# Nanobody replacements against a bacterial winged helix-turn-helix regulator

Target, a bacterial winged helix-turn-helix transcriptional regulator: MKTRENNTPALTREALESAAHCLRTLAHPIRLQIVALLLSDELTVGDLASACQVTPAAASTHLGLMKDRGILRAERRGREVYYLVDETAVSGIIDCLRNRFGQK

Starting nanobody: QVQLQESGGGLVQPGGSLRLSCAASGSISSFPALGWYRQPPGKQREWVATIRLSERTEYADSVKGRFAISRDNAKNTVYLQMNDLKPEDTAVYYCNAEGLFGESWGQGTQVTVSS

Predicted complex (target, then binder):
């Protein structure tokens, strides 16, 4: 059973600046699509490019940006590089978007 | 929004095989999960099989080893190969596409397994 915390952790000015930077990084349709896909599957750059209908170069640019900003991490598996969601808040953000903008 | 249309259902004897197809009106390459569900007579709809973008597949215990899900992105089609069919497999079978912000369902195809 999940209980609600009585005290919400305080957001310092530094925390607010970090949160805003993270949200700005996610504020792009292709990057939202990428993180939503990665929450439920392990995909290569090629898989993501095809699913998002962008070139592999464009997908790599978005992935690199999100990795540099701490949202994703990269893992080499053989000759392929896989990206994984590393920011714990992403699943909650995507769930919120699904609830607000999702098709019934 | 993608539209889904199932086909390939019918009447088959126990032990027989059928291959269901699900044609999509648009690209299926962006859907995180595609699947089959079924609704037996007088029962609630139940999950049968799922295939992910990564091609990973999962099956309900009742169909493991007998059913195989697959996809053809070039034809925008999902398949369910059903082998060694049993009377308890009788149901309306539905195709499902789980999108990023919603899901789509087909209208269903009847499969009847009877002597």
């Amino acid at each position: 059973m999940k209980t609600r915390e009585n005290n919400t952790p305080a957001l310092t000015r530094e925390a607010l600046e970090s949160a805003a930077h993270c949200l700005r990084t996610l504020a792009h349709p292709i990057r939202l699509q990428i993180v939503a896909l990665l929450l439920s599957d392990e995909l290569t750059v090629g898989d993501l490019a095809s699913a998002c209908q962008v070139t592999p170069a464009a997908a790599s640019t978005h992935l690199g940006l999100m990795k540099d900003r701490g949202i994703l991490r990269a893992e080499r598996r053989g000759r392929e590089v896989y990206y994984l969601v590393d920011e714990t808040a992403v699943s909650g953000i995507i769930d919120c978007l699904r609830n607000r903008f999702g098709q019934k | 929004q993608v539209q889904l249309q199932e086909s390939g259902g019918g009447l088959v004897q126990p032990g027989g095989s059928l291959r269901l197809s699900c044609a999509a009106s648009g690209s299926i390459s962006s859907f995180p999960a595609l699947g089959w569900y079924r609704q037996p007579p007088g029962k609630q709809r139940e999950w049968v099989a799922t295939i992910r973008l990564s091609e990973r597949t999962e099956y309900a215990d009742s169909v493991k080893g007998r059913f195989a899900i697959s996809r053809d992105n070039a034809k925008n089609t999902v398949y369910l190969q059903m082998n060694d069919l049993k009377p308890e497999d009788t149901a309306v079978y539905y195709c499902n596409a789980e999108g990023l912000f919603g899901e789509s369902w087909g209208q269903g195809t009847q499969v009847t397994v009877s002597s």

Residues are numbered sequentially along each chain, not by an antibody scheme. Every structure and binding effect here is computed, not measured.

The site combines helical residues of the target, including Q33, A36, L37, A51, L97 and R98, with loop residues such as D41, L43 and Q103. The binder's CDR1 lies against A51 and L37, its CDR2 against D41 and L43, and its CDR3 against Q33, A36, L37, L97, R98 and Q103. Each mutant is built on the best design so far, the current lead, and compared with it. All replacements are in the binder.

## S30→P

S30 in CDR1 rests against target A51. With proline here, computed binding goes up, and the mutant becomes the current lead.

P30 keeps that contact, and binder I28 now reaches target Q53. Removing a hydroxyl beside a nonpolar alanine may help the loop settle.

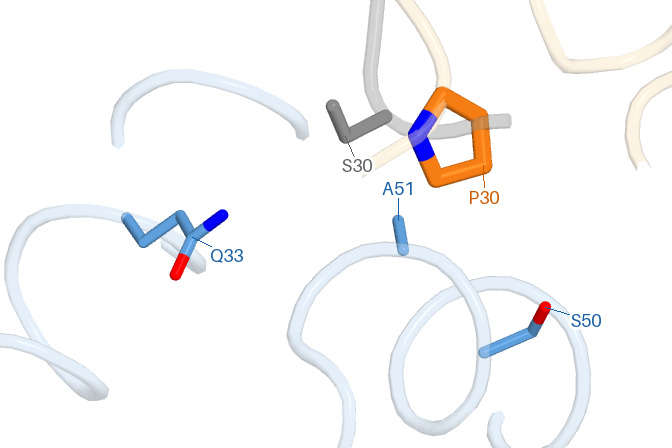
S30→P near target Q33, S50 and A51, with the old side chain gray, the new one orange and target residues blue. Only one of the repeated predictions is pictured each time, with dashes for its possible hydrogen bonds; the text counts only contacts that most of the models share.

## S29→H + S54→H

S29 touches target Q53, while S54 in CDR2 hydrogen-bonds to target D41 through both backbone and side chain. Predicted affinity decreases sharply.

The complex cannot be modelled with confidence. A bulky imidazole may be unable to reproduce serine's short link to D41, though either histidine could be responsible.

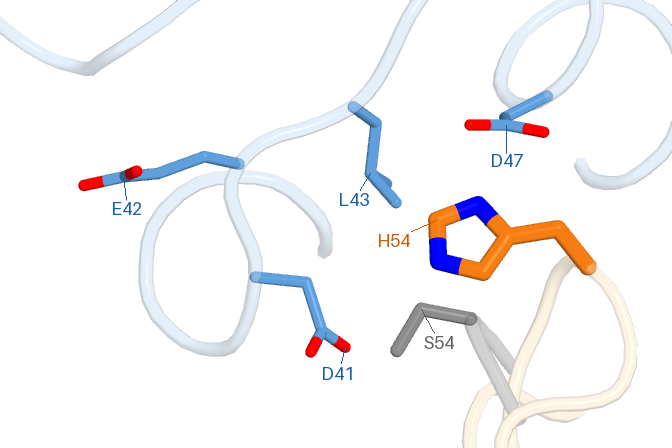
S54→H with target D41, E42, L43 and D47.

## R52→K + R56→K + G102→D

R52 hydrogen-bonds to the backbone of target S40 and lies against D41. R56 only grazes target S40, as binder G102 does target Q103. This mutant is expected to be a stronger binder, and all three replacements are carried forward.

K52 preserves arginine's contacts and D102 remains peripheral, but K56 forms a salt bridge with target E42. That charge pair is the likeliest contributor, although it is not tested alone.

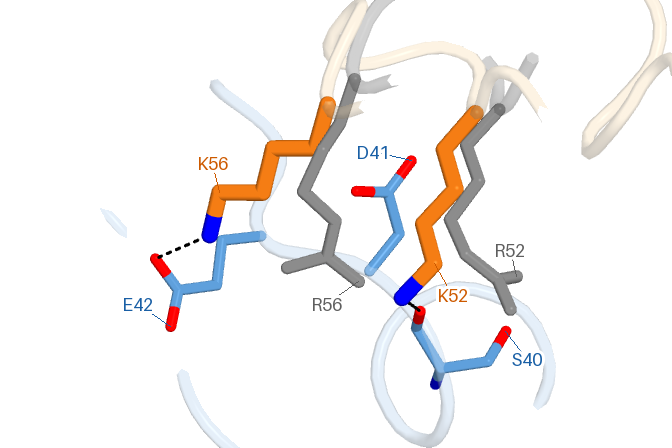
R52→K and R56→K with target S40, D41 and E42.

## F101→Y

F101 in CDR3 lies against target R98 and shares a backbone-to-backbone hydrogen bond with target Q103. Computed binding goes down.

Y101 only brushes those two residues, and the hydrogen bond is gone. Tyrosine differs by just a hydroxyl, so this spot probably lacks the room or a partner for it.

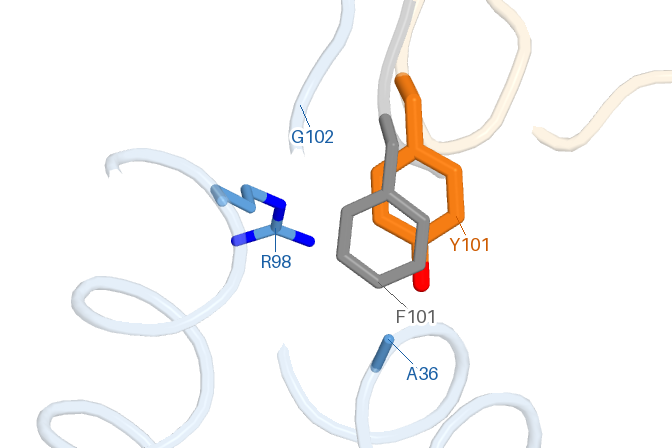
F101→Y with target A36, R98 and G102.

## F31→Y + A33→T + L53→I

F31 and A33 make no lasting contact with the target. L53 leans on target L43 and hydrogen-bonds through its backbone to D41. Predicted affinity increases, making this the current lead.

I53 keeps leucine's contacts, while Y31 and T33 stay off the target. Binder F101 gains target G102, and binder S29 loses target Q53. These small shifts do not clearly explain the gain.

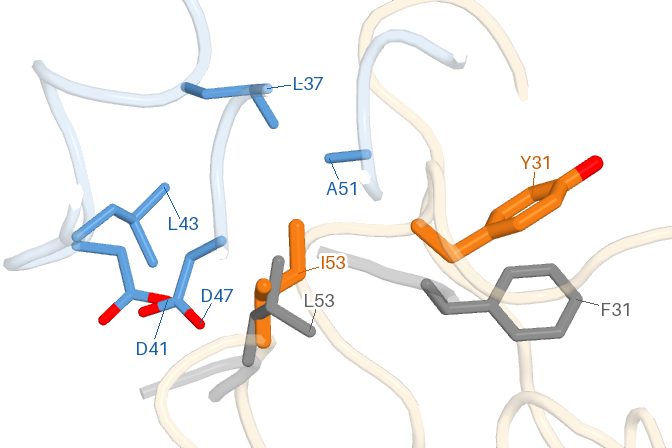
L53→I and F31→Y with target L37, D41, L43, D47 and A51.

## S29→F + K52→R

S29 now just skims target S50 and A51, while K52 holds the target's S40 backbone and D41. The mutant is expected to be a much weaker binder.

R52 makes the same contacts as lysine, and F29 presses on target S50. Since arginine served in earlier leads, suspicion falls on the large ring, which may crowd CDR1 against the helix.

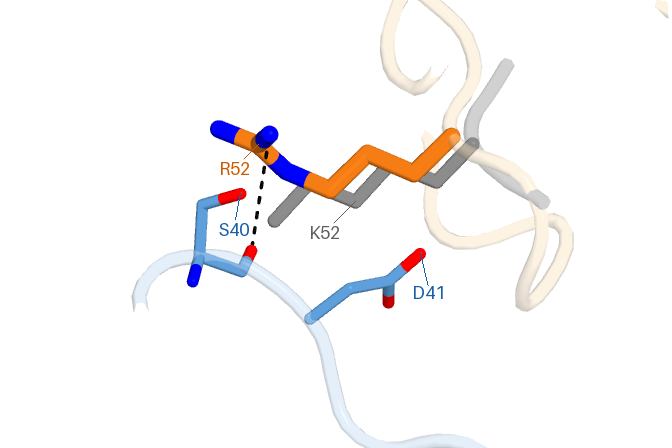
K52→R with target S40 and D41.

## P30→G + P32→G

P30 lightly touches target Q33, L37 and A51, and P32 sits against L37. Predicted affinity decreases.

Both glycines make only faint contact, and binder L100 loses target Q33 and L37. New contacts from binder S29 to the target's S50 backbone, and between the two chains' F101 residues, do not compensate. Removing both rings probably weakens the nonpolar cover over L37.

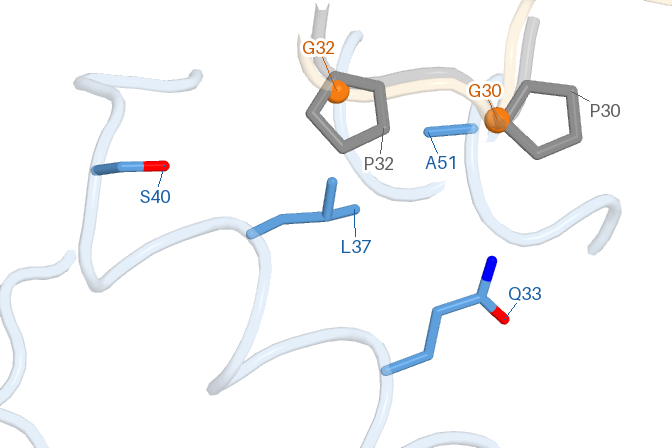
P30→G and P32→G with target Q33, L37, S40 and A51.

## S27→P + I53→F

S27 is at the fringe of target Q53, and I53 contacts target L43 and D41. Computed binding goes down steeply.

P27 stays marginal. F53 extends to target D47 and A51, and binder K52 settles against target S40, but in CDR3, L100 loses target L37 and F101 loses target G102. The ring may pry the binder away from its other contacts.

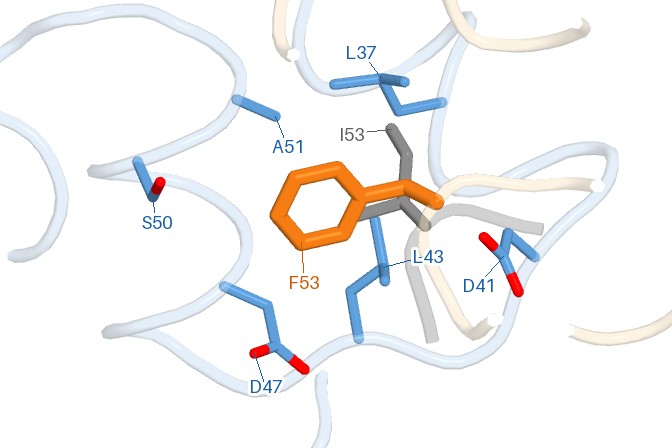
I53→F with target L37, D41, L43, D47, S50 and A51.

## S29→V + I53→N

S29 skims target S50 and A51, and I53 covers target L43. A large decrease in predicted affinity follows.

V29 sits more firmly on S50 and A51. N53 retains the backbone bond to target D41 but leaves L43, and binder F101 loses target G102. A polar amide is plausibly a poor partner for leucine, though valine may share the blame.

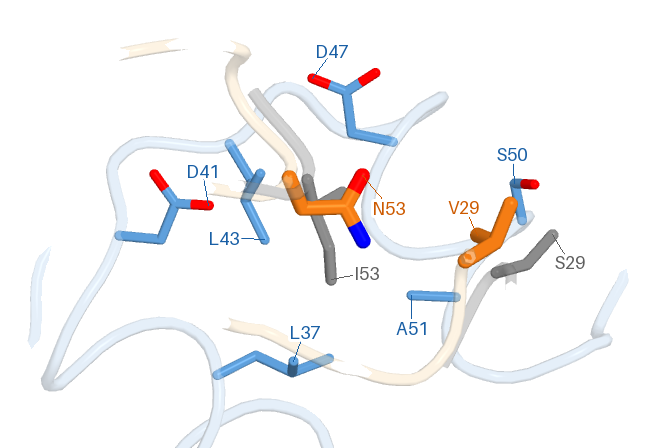
I53→N and S29→V with target L37, D41, L43, D47, S50 and A51.

## S29→A + P30→I + I53→L

S29 and P30 both brush target A51, while I53 meets target D41 and L43. This combination is expected to be a weaker binder.

A29 hardly reaches A51, I30 turns to target Q53, and L53 keeps isoleucine's contacts. The larger residue at 30 may reposition CDR1, but the contacts single out no cause.

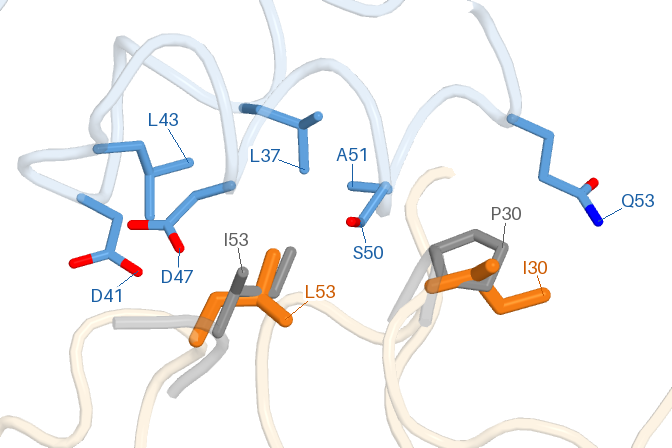
I53→L and P30→I with target L37, D41, L43, D47, S50, A51 and Q53.

## P30→G

Here P30, with its light contacts to target Q33, L37 and A51, changes alone. Computed binding is essentially unchanged, and the current lead keeps its proline.

G30 grazes L37 and A51, and binder S29 gains a hydrogen bond to the target's S50 backbone. Proline's rigidity thus seems dispensable at 30, which points to P32→G as the costly half of the double glycine mutant.

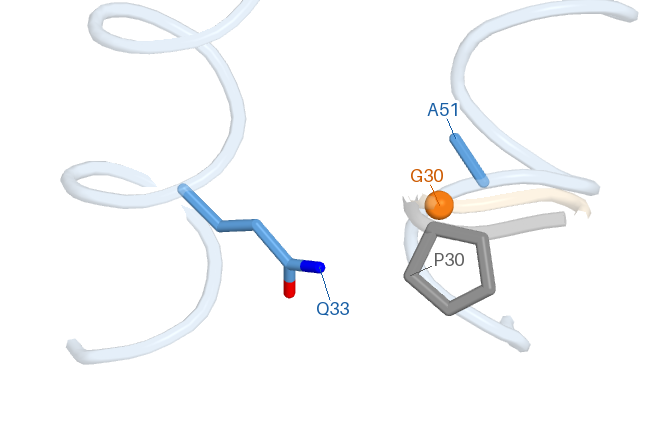
P30→G with target Q33 and A51.

## S27→Q + L100→F

S27 scarcely reaches target Q53. L100 nestles against target Q33, A36 and L37, and its backbone hydrogen-bonds to R98. Predicted affinity decreases.

Q27 gains a hydrogen bond to target Q53, which binder P30 now contacts too. F100 lies on target A36, L37 and R98 but loses Q33 and the backbone bond, while binder F101 loses target L97. A flat ring probably fits this patch less well than leucine.

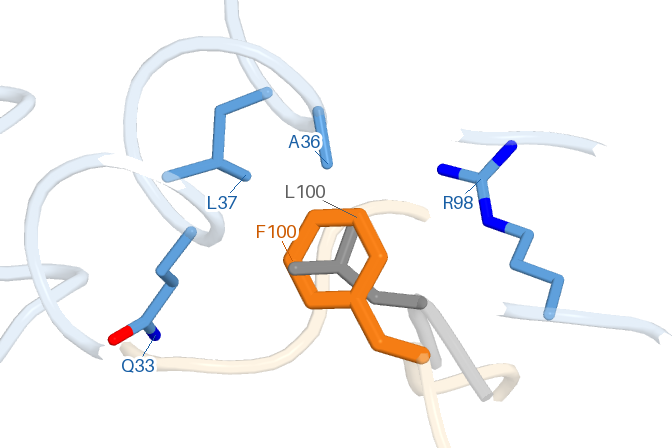
L100→F with target Q33, A36, L37 and R98.

## S29→L + S54→D + L100→G

S29 lies near target S50 and A51, S54 bonds twice to target D41, and L100 covers target Q33, A36 and L37. Computed binding goes down drastically.

No reliable arrangement of the complex emerges. Aspartate could repel D41, glycine removes a hydrophobic anchor, and leucine adds bulk at 29. Any of these might account for the loss.

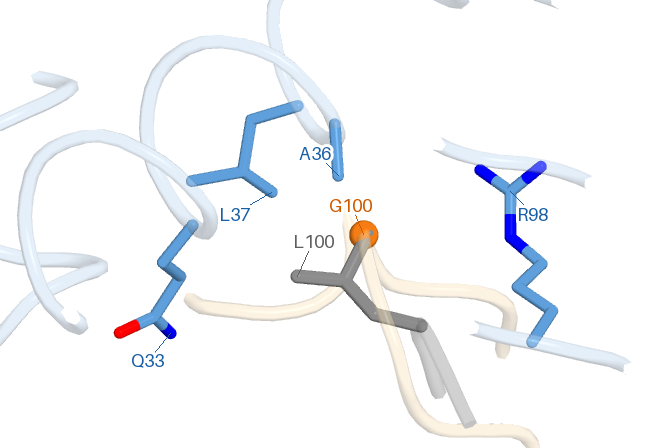
L100→G with target Q33, A36, L37 and R98.

## S29→Q + P30→W + S54→K

S29 and P30 touch the target lightly around A51, and S54 grips target D41. The result is expected to be a far weaker binder.

Q29 has no stable partner, while W30 spreads over target D47, S50 and A51. K54 reaches target L43 and forms a salt bridge with D47, but keeps only the backbone bond to D41. Binder I53 closes on D41, yet P32, K52 and F101 lose contacts with target L37, D41 and G102, respectively. The large side chains seem to win contacts at the expense of the existing fit.

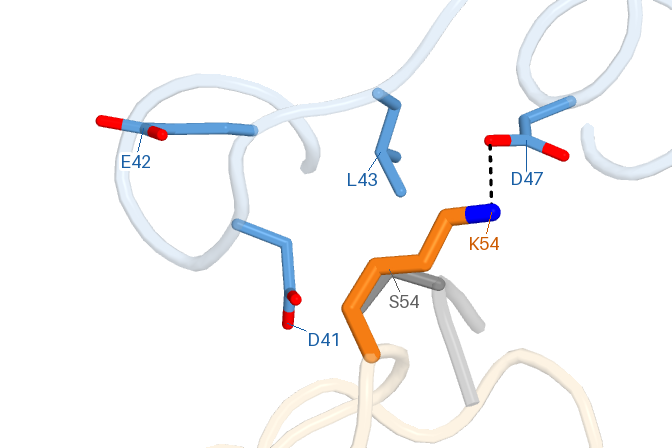
S54→K with target D41, E42, L43 and D47.

## P30→I + I53→M + F101→Q

P30 brushes target Q33, L37 and A51, and I53 rests on target L43. F101 lies against target L97, R98 and G102 and bonds to the Q103 backbone. Predicted affinity decreases greatly.

The binder shifts on the target. I30 makes only faint contacts, M53 extends to target D47 and A51, and Q101 merely grazes target Q33. Binder L100 picks up target C52 but loses A36 and its bond to R98. Losing the phenyl ring plausibly unseats CDR3, though the other replacements may contribute.

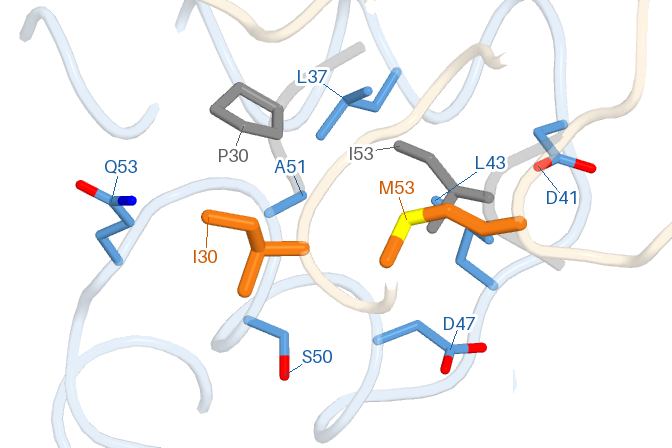
I53→M and P30→I with target L37, D41, L43, D47, S50, A51 and Q53.

## P30→H + S54→N + D102→N

S54 has its two hydrogen bonds to target D41, whereas P30 only skims target Q33, L37 and A51, and D102 target Q103. Computed binding goes down by a wide margin.

The modelled placement is too uncertain to interpret. As in every mutant so far that alters S54, a larger side chain may disrupt the link to D41, but that change is never isolated.

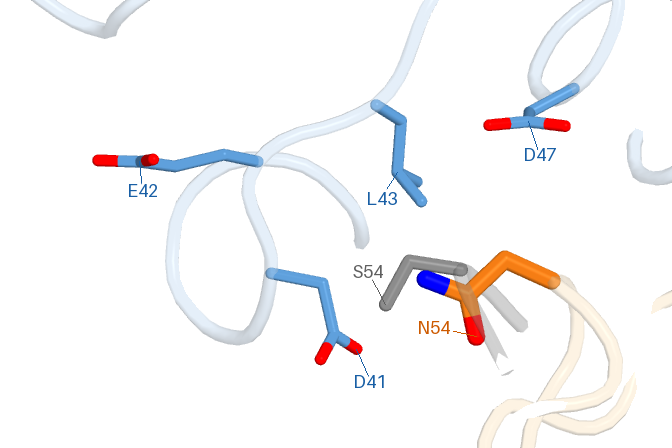
S54→N with target D41, E42, L43 and D47.

## S29→A + E55→R

S29 skims target S50 and A51, and E55 has no steady partner on the target. Predicted affinity increases, and both replacements enter the current lead.

A29 keeps the same light contacts, R55 stays unpaired, and binder I53 gains target D47. Exchanging a negative charge for a positive one may suit the target's acidic D41, E42 and D47 from a distance, while alanine keeps position 29 small. Their separate shares are unknown.

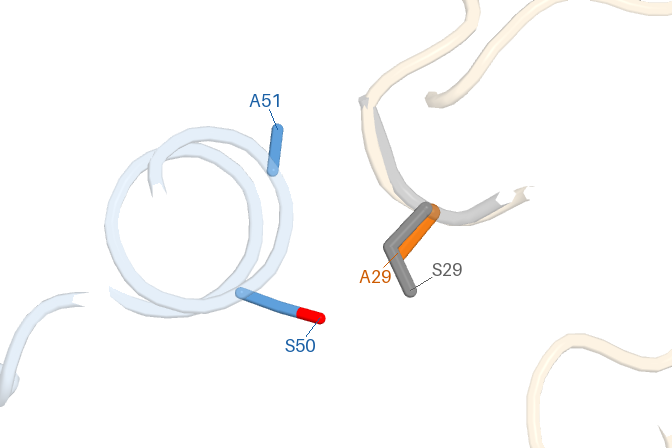
S29→A with target S50 and A51.

## I53→F + E103→D

I53 now lies on target L43 and D47, with its backbone bonded to D41. Binder E103 is at the edge of target Q103. This mutant is expected to be a much weaker binder.

F53 adds target S50 and A51, D103 stays marginal, and binder D102 moves against target Q103. No lost contact explains the drop, but phenylalanine at 53 has now accompanied two large losses, suggesting that it is too bulky.

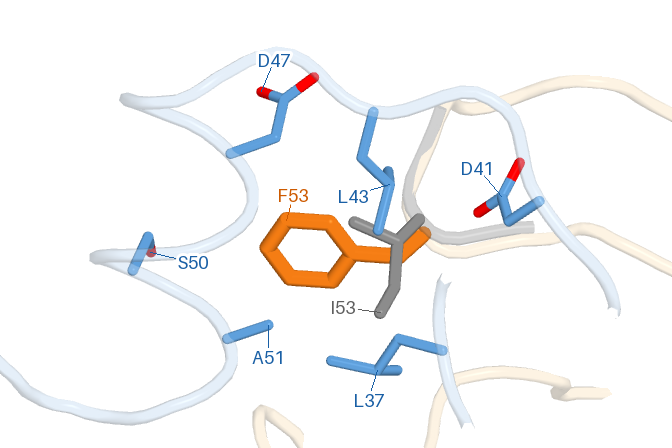
I53→F with target L37, D41, L43, D47, S50 and A51.

## I53→Y + L100→I + F101→Y

I53 covers target L43 and D47, L100 covers target Q33, A36 and L37, and F101 covers target L97, R98 and G102. Computed binding goes down severely.

No dependable complex is predicted. F101→Y is unfavorable even alone, and a ring at 53 and altered branching at 100 may compound the problem.

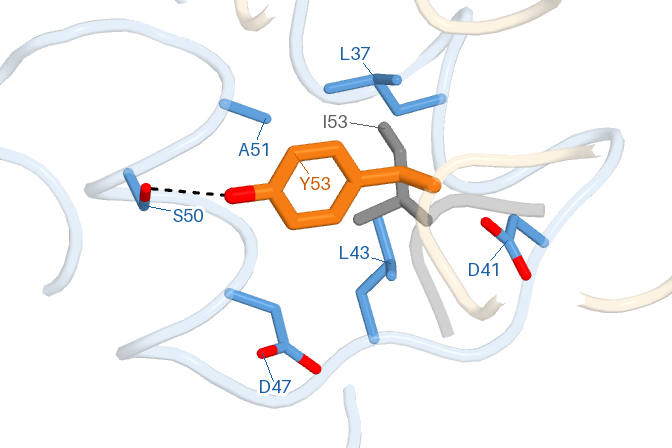
I53→Y with target L37, D41, L43, D47, S50 and A51.

## The final design

The best design overall carries S29→A + S30→P + F31→Y + A33→T + R52→K + L53→I + E55→R + R56→K + G102→D. It is expected to be a much stronger binder than the starting nanobody, and its interface is predicted with confidence.

Final sequence: QVQLQESGGGLVQPGGSLRLSCAASGSIAPYPTLGWYRQPPGKQREWVATIKISRKTEYADSVKGRFAISRDNAKNTVYLQMNDLKPEDTAVYYCNAEGLFDESWGQGTQVTVSS

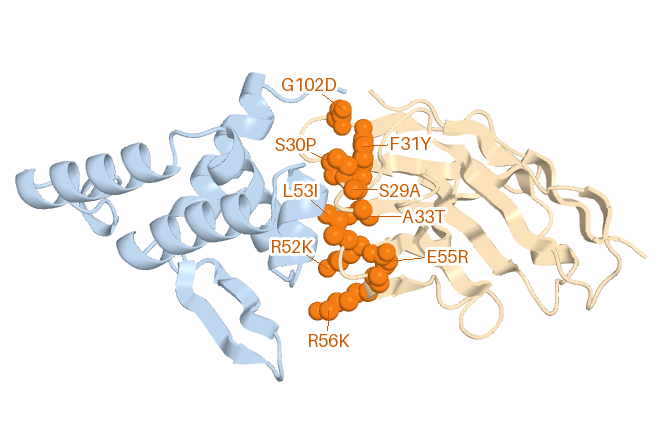
The whole final complex, with the target pale blue, the binder pale orange and side chains that differ from the start as orange spheres.

## What this target wants from a binder

At the target's acidic loop, the predictions favor a CDR2 with lysine at 52 against S40 and D41, serine at 54 bonded to D41, and lysine at 56 paired with E42. Arginine makes the same contacts at 52, and a positive residue at 55 may also help. Position 53 is best served by a branched aliphatic side chain, isoleucine or leucine, against target L43.

On the helices, they favor nonpolar residues of the right shape: binder P32 on target L37, binder L100 on target Q33, A36 and L37, and binder F101 on target L97, R98 and G102. The backbone hydrogen bonds from binder positions 53, 54, 100 and 101 are worth preserving. Positions 29 and 30 do best when small.

The predictions argue against tyrosine at 101, glycine at 32, bulk at 29 or 30, aromatic, polar or longer side chains at 53, and replacing S54 or L100. Apart from the result at 101, these warnings rest on combined replacements and are less certain. Extra contacts from a larger side chain repeatedly accompany weaker predicted binding, so fit appears to matter more here than coverage.